# Side-chain chemistry of a minibinder against a BON domain-containing protein

An exposed β-strand offers backbone hydrogen bonds to almost any partner strand, so a binder must also suit the side chains around it. In the target, a BON domain-containing protein from Ohtaekwangia, these included both hydrophobic residues and the charged and polar surface of a helix.

The target sequence was: MKNSKELQHDVQEALTQNPSLKEKISDLRTSVNNGYVIITGTADNVKLRQQVDQVVRNIPGITFRNDIKIASPITQRVAVQIDWINGKIGLTQ

The starting minibinder, of 79 residues, was: SEEDYIFEVTIEIGGYTATVELTNDEMREVREGLEAGAEESEEYRETLNLLHEAIRNRASEEEIKEIFLELFRRMREAQ

A model of the two together, with the target as the first chain:
Amino acid sequence: MKNSKELQHDVQEALTQNPSLKEKISDLRTSVNNGYVIITGTADNVKLRQQVDQVVRNIPGITFRNDIKIASPITQRVAVQIDWINGKIGLTQ
Amino acid sequence: SEEDYIFEVTIEIGGYTATVELTNDEMREVREGLEAGAEESEEYRETLNLLHEAIRNRASEEEIKEIFLELFRRMREAQ
């Protein structure tokens, strides 16, 4: 079982080895609570957040949550109406 | 490009509302579940009840989102 320092090192090393992420690591923070990793900070776009997710999930024995926020997102608004009685779902965009 | 989109989804159920943020991939799961359309399984109905309770009780966005996505996964699996 890896301790908190080993988990933080593994995350930082994995992120540093990815050329797309190397320049953005300073905008990210890794915290560990009882072996559970939480990654926070800001990413320029959704692709970068997803790349962090892909890199970190491949670390052996990792359990983590990706809480990275997008700095300037292109937001699409969607309404979902659920008819609870009939169980029917309607989606409006 | 589409990978830069964030979807702000407002869920209305039984007079209660909540808003969750989905990625493009998560929104695709929602659309695929709706296309599958298997809305009658016990598992689907159980998950729908959990979503209603979570929104009614003002659970965290993370909890509501997890249950919401599970709903559409159950719809797809029920085929």

All structures and outcomes described here were model predictions rather than experimental results. At the outset, the binder's first strand paired with the target backbone from Ile74 to Ile82, and its helices covered nearby hydrophobic residues. A script chose the mutations and applied each set to the best design so far, termed the incumbent.

## 1. M27F and L71Y

The M27F/L71Y variant's predicted affinity was lower than that of the starting design, which was retained. Binder Met27 had rested against target Val78, and binder Leu71 against target Ile89. Rigid aromatic rings may have crowded these aliphatic contacts, but the complex could not be modelled reliably.

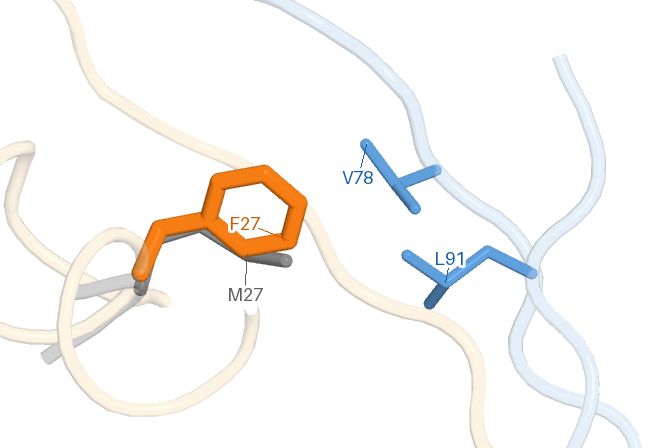
M27F near target Val78 and Leu91, with the old side chain gray, the new one orange and target residues blue. Throughout, dashed lines are the polar contacts of just the one model drawn; the description keeps to bonds found in a majority of the models.

## 2. I13Y and M27N

For I13Y with M27N, the computed verdict was a loss. Binder Ile13 had contacted target Ile82 and Trp84. Tyrosine added bulk there, while asparagine put a polar amide where methionine had met target Val78. Either could have disturbed the packing, and no dependable structure emerged to distinguish them.

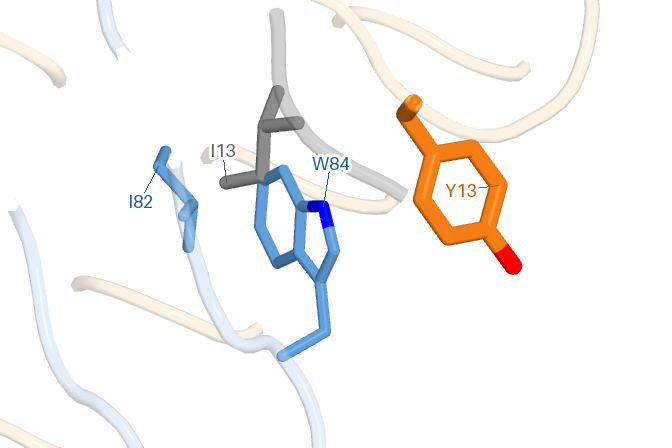
I13Y beside target Ile82 and Trp84.

## 3. E8L

Introducing E8L brought essentially no change in predicted binding, and the incumbent stood. Binder Glu8 had formed a salt bridge with target Arg77. Leucine instead lay against target Thr75 and Arg77, preserving the backbone hydrogen bonds to Gln76 and Val78. Nonpolar contact may have compensated for the lost charge pair.

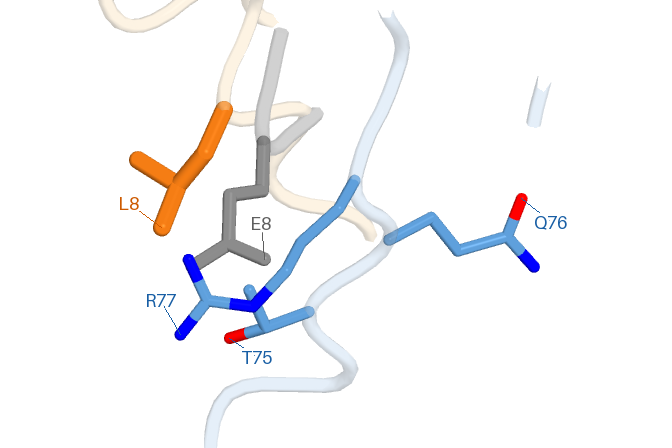
E8L with target Thr75, Gln76 and Arg77.

## 4. D4M and I6V

For the D4M/I6V variant, modelled affinity stayed about level, and neither mutation was kept. Binder Asp4 had only grazed the target, whereas Met4 made a backbone hydrogen bond to target Ile74. The smaller Val6 maintained the binder's strand pairing and exchanged contact with target Ile70 for Thr75, suggesting that another β-branched residue could serve here.

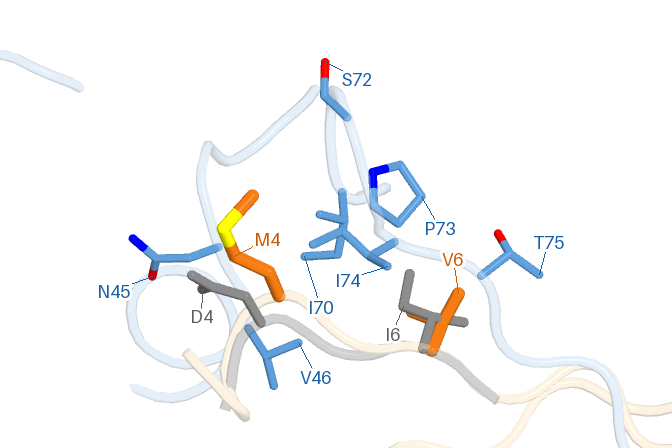
I6V and D4M among target Val46, Ile70, Pro73, Ile74 and Thr75.

## 5. E8D, I13M and D25T

The E8D/I13M/D25T variant's expected affinity seemed much the same as the incumbent's, so it was set aside. The shorter binder Asp8 lost the salt bridge to target Arg77 but kept its backbone bonds. Binder Met13 still covered target Ile82 and Trp84, as a flexible hydrophobic chain might, and position 25 made no persistent contact in either form.

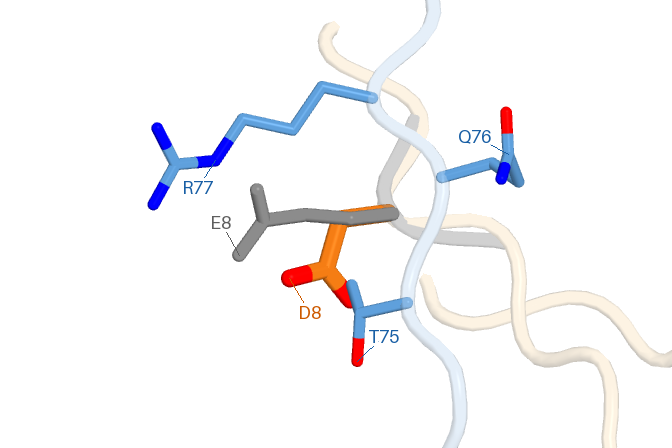
E8D alongside target Thr75, Gln76 and Arg77.

## 6. E12F, E21L and T23A

Together, E12F, E21L and T23A registered a predicted gain, and this variant became the incumbent. Binder Phe12 retained the backbone bonds to target Val80 and Ile82 and added packing against Gln81. Binder Leu21 traded a salt bridge with target Arg49 for hydrophobic contact with Ile70. Binder Ala23 met target Lys47, whereas threonine had only brushed Gln50.

Binder Ile6 also acquired backbone bonding to target Thr75. Greater burial of nonpolar surface plausibly helped, although no single mutation could be credited.

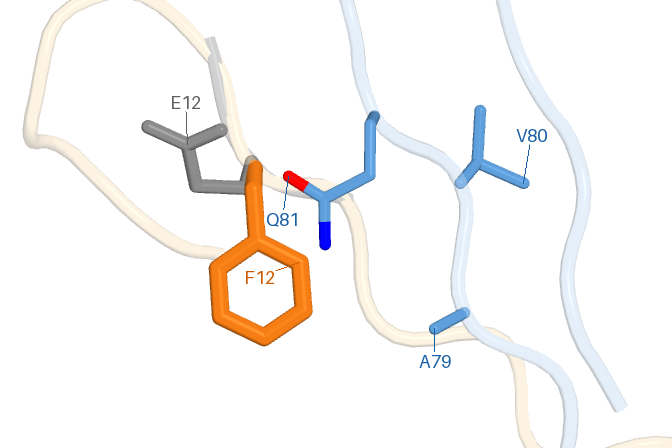
E12F near target Ala79, Val80 and Gln81, with the old binder superimposed on the new pose.

## 7. T10S and I11E

Introducing T10S and I11E caused a steep decline in predicted binding and left the binder's placement uncertain. Binder Thr10 had bonded to target Val78 and Val80 through its backbone, which serine could also do. Binder Ile11 had packed against target Ile82, so a carboxylate in that hydrophobic setting was the likelier cause.

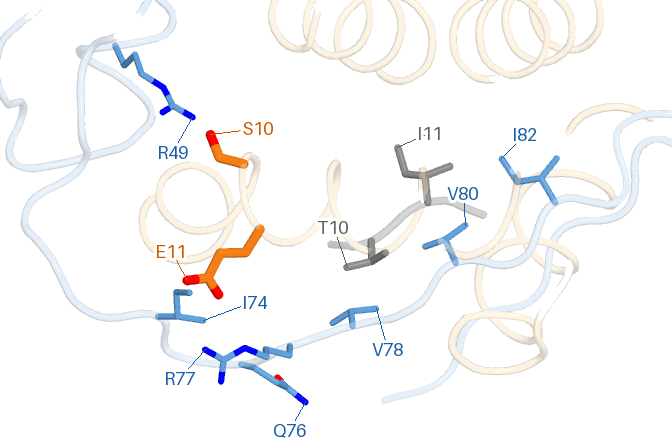
T10S and I11E, overlaid on the earlier design's pose, near target Val78, Val80 and Ile82.

## 8. I6L, E66R and F68L

For the I6L/E66R/F68L variant, computed affinity fell sharply. Binder Ile6 had nestled among target Val46, Ser72 and Ile74, binder Phe68 had covered target Val80, and binder Glu66 had scarcely reached target Gln50. Altered hydrophobic shape or the charge reversal could have been responsible, but without a trustworthy model of the complex the cause remained open.

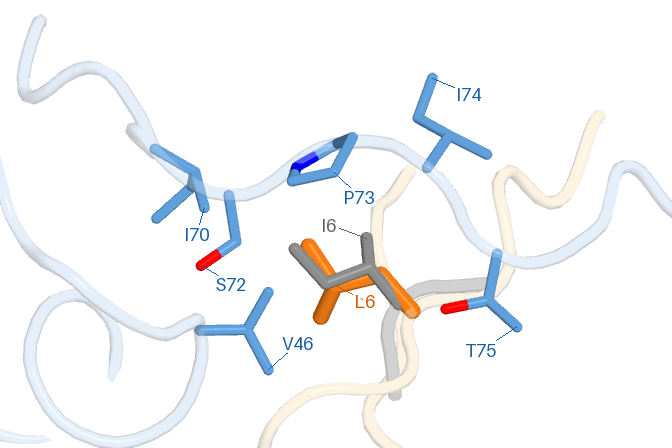
I6L, overlaid on the earlier design's pose, near target Val46, Ile70, Ser72 and Ile74.

## 9. E39T and E62F

The E39T/E62F variant's predicted affinity was higher, and both mutations were carried forward. Binder Glu62 had lain against target Arg49, Asp53 and Asn66, forming a salt bridge with the arginine. Phenylalanine kept these neighbours and added packing and a backbone hydrogen bond to target Gln50. Its ring may have covered the polar side chains more fully while removing a negative charge beside Asp53. Binder Thr39, meanwhile, gave up glutamate's salt bridge to target Lys88 and made little contact.

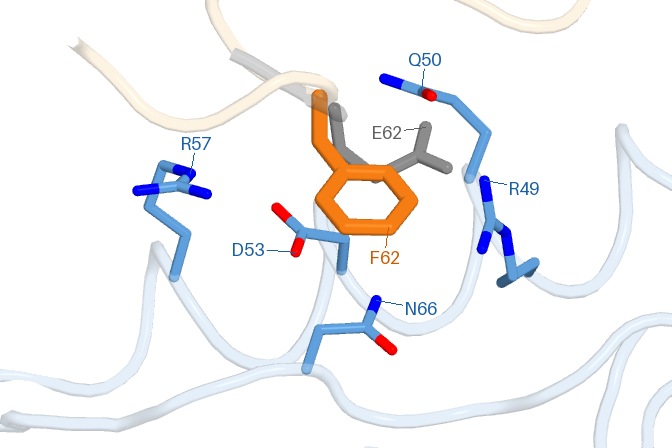
E62F with target Arg49, Gln50, Asp53, Arg57 and Asn66.

## 10. I6V, I13K and E26N

For I6V, I13K and E26N, the computed verdict was a heavy loss, with no reliable binding geometry. Valine had been tolerated at binder position 6 in variant 4, so suspicion fell on Lys13, which brought charge to the contact with target Ile82 and Trp84. Replacing binder Glu26, which had rested against target Lys47, may also have contributed.

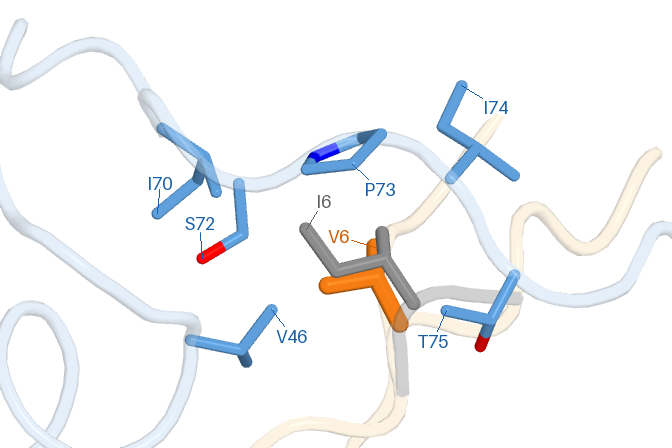
I6V among target Val46, Ile70, Ser72 and Ile74.

## 11. F62S

The single mutation F62S produced a large decline in predicted binding. Binder Ser62 touched and hydrogen-bonded to target Asp53 but lost phenylalanine's contacts with Arg49, Gln50 and Asn66. This isolated the importance of position 62 and suggested that broad coverage was worth more than a small side chain's hydrogen bond, even on a polar surface.

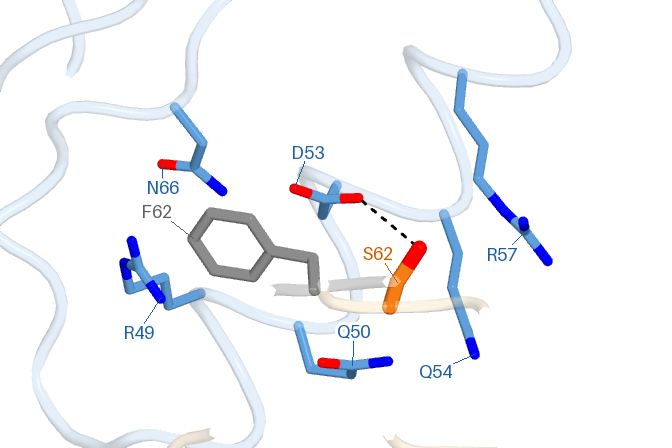
F62S facing target Arg49, Gln50, Asp53 and Asn66.

## 12. Y5T, D25E and F68N

For the Y5T/D25E/F68N variant, modelled affinity fell far below the incumbent's. Binder residue 5 shifted from target Thr75 to Gln76, and binder Ile6 moved its backbone bonding from target Thr75 to Ile74. Binder Glu25 lost aspartate's salt bridge to target Lys47, while Asn68 lost phenylalanine's contact with target Val80. Uncovering that valine was a plausible cost, though inseparable from the other changes.

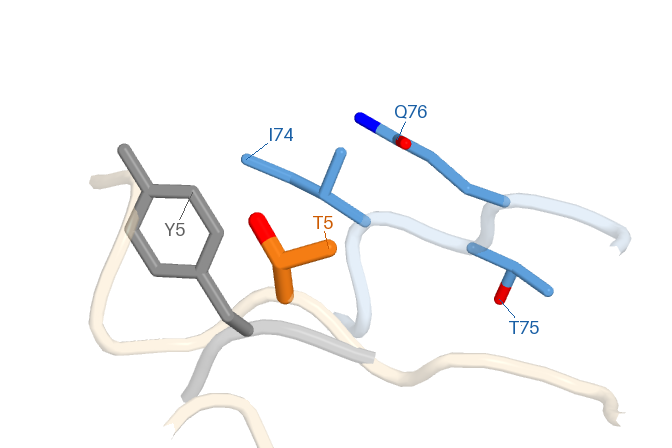
Y5T beside target Ile74, Thr75 and Gln76.

## 13. I6M, M27Y and E63D

The I6M/M27Y/E63D variant's expected affinity was lower than the incumbent's. Binder Met6 kept the strand pairing but no longer met target Ser72. Binder Tyr27 exchanged packing against target Leu91 for a hydrogen bond to Gln93, and binder Asp63 gained a salt bridge to target Arg57. These polar additions apparently failed to offset the losses, which included binder Phe62's backbone bond to target Gln50.

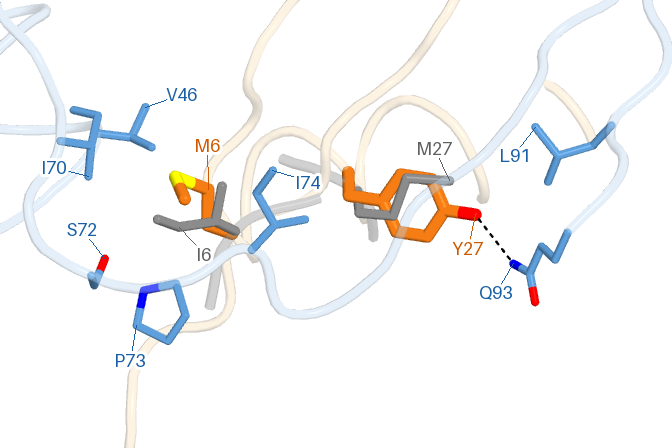
I6M and M27Y with target Val46, Ser72, Ile74, Leu91 and Gln93.

## 14. Y5E

Y5E registered a predicted gain and entered the incumbent. Binder Tyr5 had leaned on target Thr75, whereas glutamate made only glancing contact with Thr75 and Gln76. Elsewhere, binder Leu21 gained contact with target Ile74. Glutamate may have suited an exposed loop, but the contacts did not clearly explain the improvement.

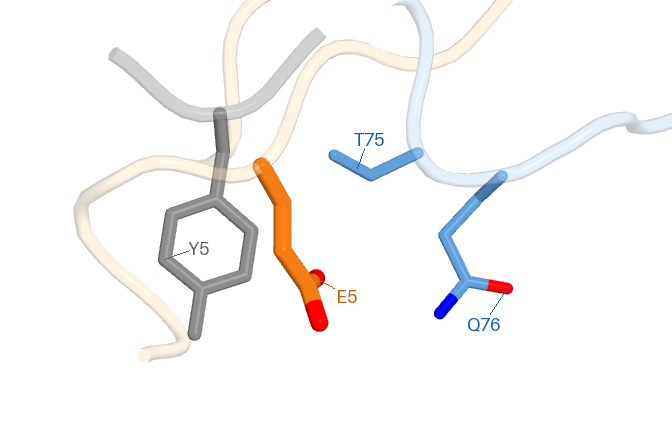
Y5E next to target Thr75 and Gln76.

## 15. R31Y

Introducing R31Y left predicted binding about unchanged, and arginine was retained. Binder Tyr31 preserved the hydrogen bond to target Gln93 and added packing against Leu91, but binder Met27 lost its own contact with that leucine. One contact seemed simply to replace another.

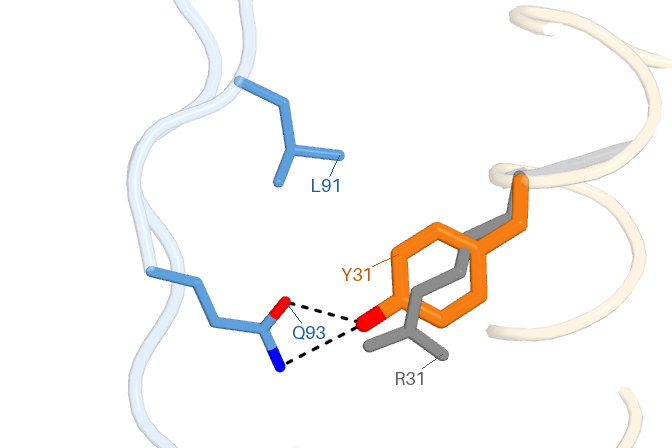
R31Y with target Leu91 and Gln93.

## 16. T10E

For the T10E variant, computed affinity stayed roughly level, and the incumbent remained. Binder Glu10 kept the backbone bonds to target Val78 and Val80, although binder Ile11 lost contact with target Ile82. Position 10 thus appeared to act mainly through its backbone, supporting the inference that I11E had harmed variant 7.

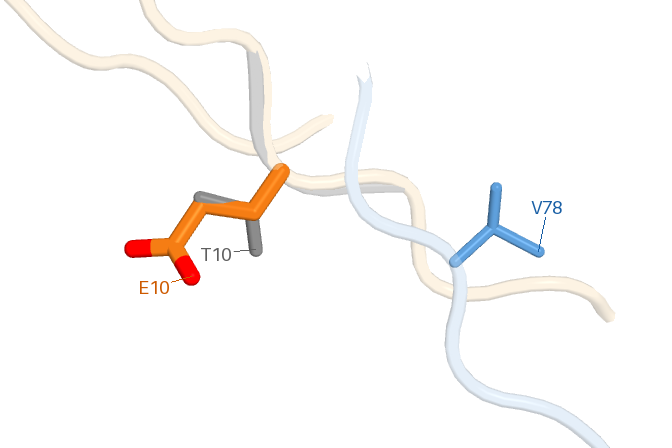
T10E beside target Val78.

## The final design and the target's preferences

The best design was variant 14, which carried Y5E, E12F, E21L, T23A, E39T and E62F. It was predicted to bind far better than the starting design, and its interface was modelled with confidence.

Its sequence was: SEEDEIFEVTIFIGGYTATVLLANDEMREVREGLEAGATESEEYRETLNLLHEAIRNRASEFEIKEIFLELFRRMREAQ

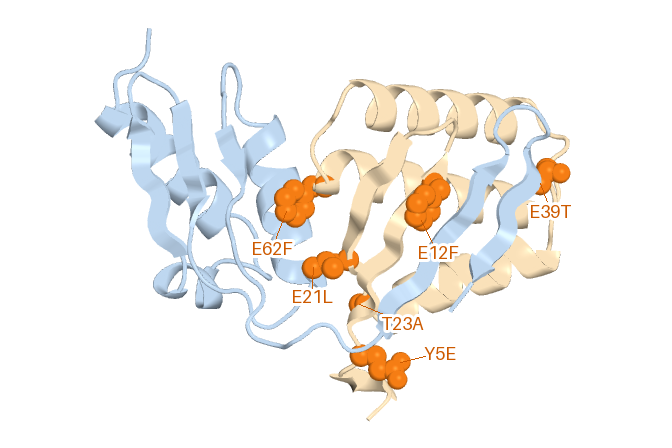
The final complex, with the target pale blue, the binder pale orange and side chains that differ from the start as orange spheres.

The predictions favored a binder strand, spanning positions 6 to 12, paired with target Thr75 to Ile82. Binder positions 8 and 10 tolerated different side chains while their backbone bonds persisted. Isoleucine appeared to suit positions 6, 11 and 13, with valine at 6 and methionine at 13 tolerated in early combinations. Binder Phe12, Leu21 and Ala23 were favored as a group, as was glutamate over tyrosine at position 5 on its own.

On the binder's helices, the clearest preference was for phenylalanine at 62, spread across target Arg49, Gln50, Asp53 and Asn66. Binder Asp25, Glu61 and Glu66 complemented target Lys47, Arg49 and Arg57, respectively. The binder's hydrophobic Met27, Phe68 and Leu71 covered target Val78, Val80 and Ile89, and every variant that altered them fared worse, though always with other mutations present.

The predictions argued most directly against shrinking position 62 to serine. More tentatively, they disfavored charge at 11 or 13, aromatic or small polar residues at 27, and smaller side chains at 68. Overall, they favored intact strand pairing surrounded by closely fitting nonpolar side chains.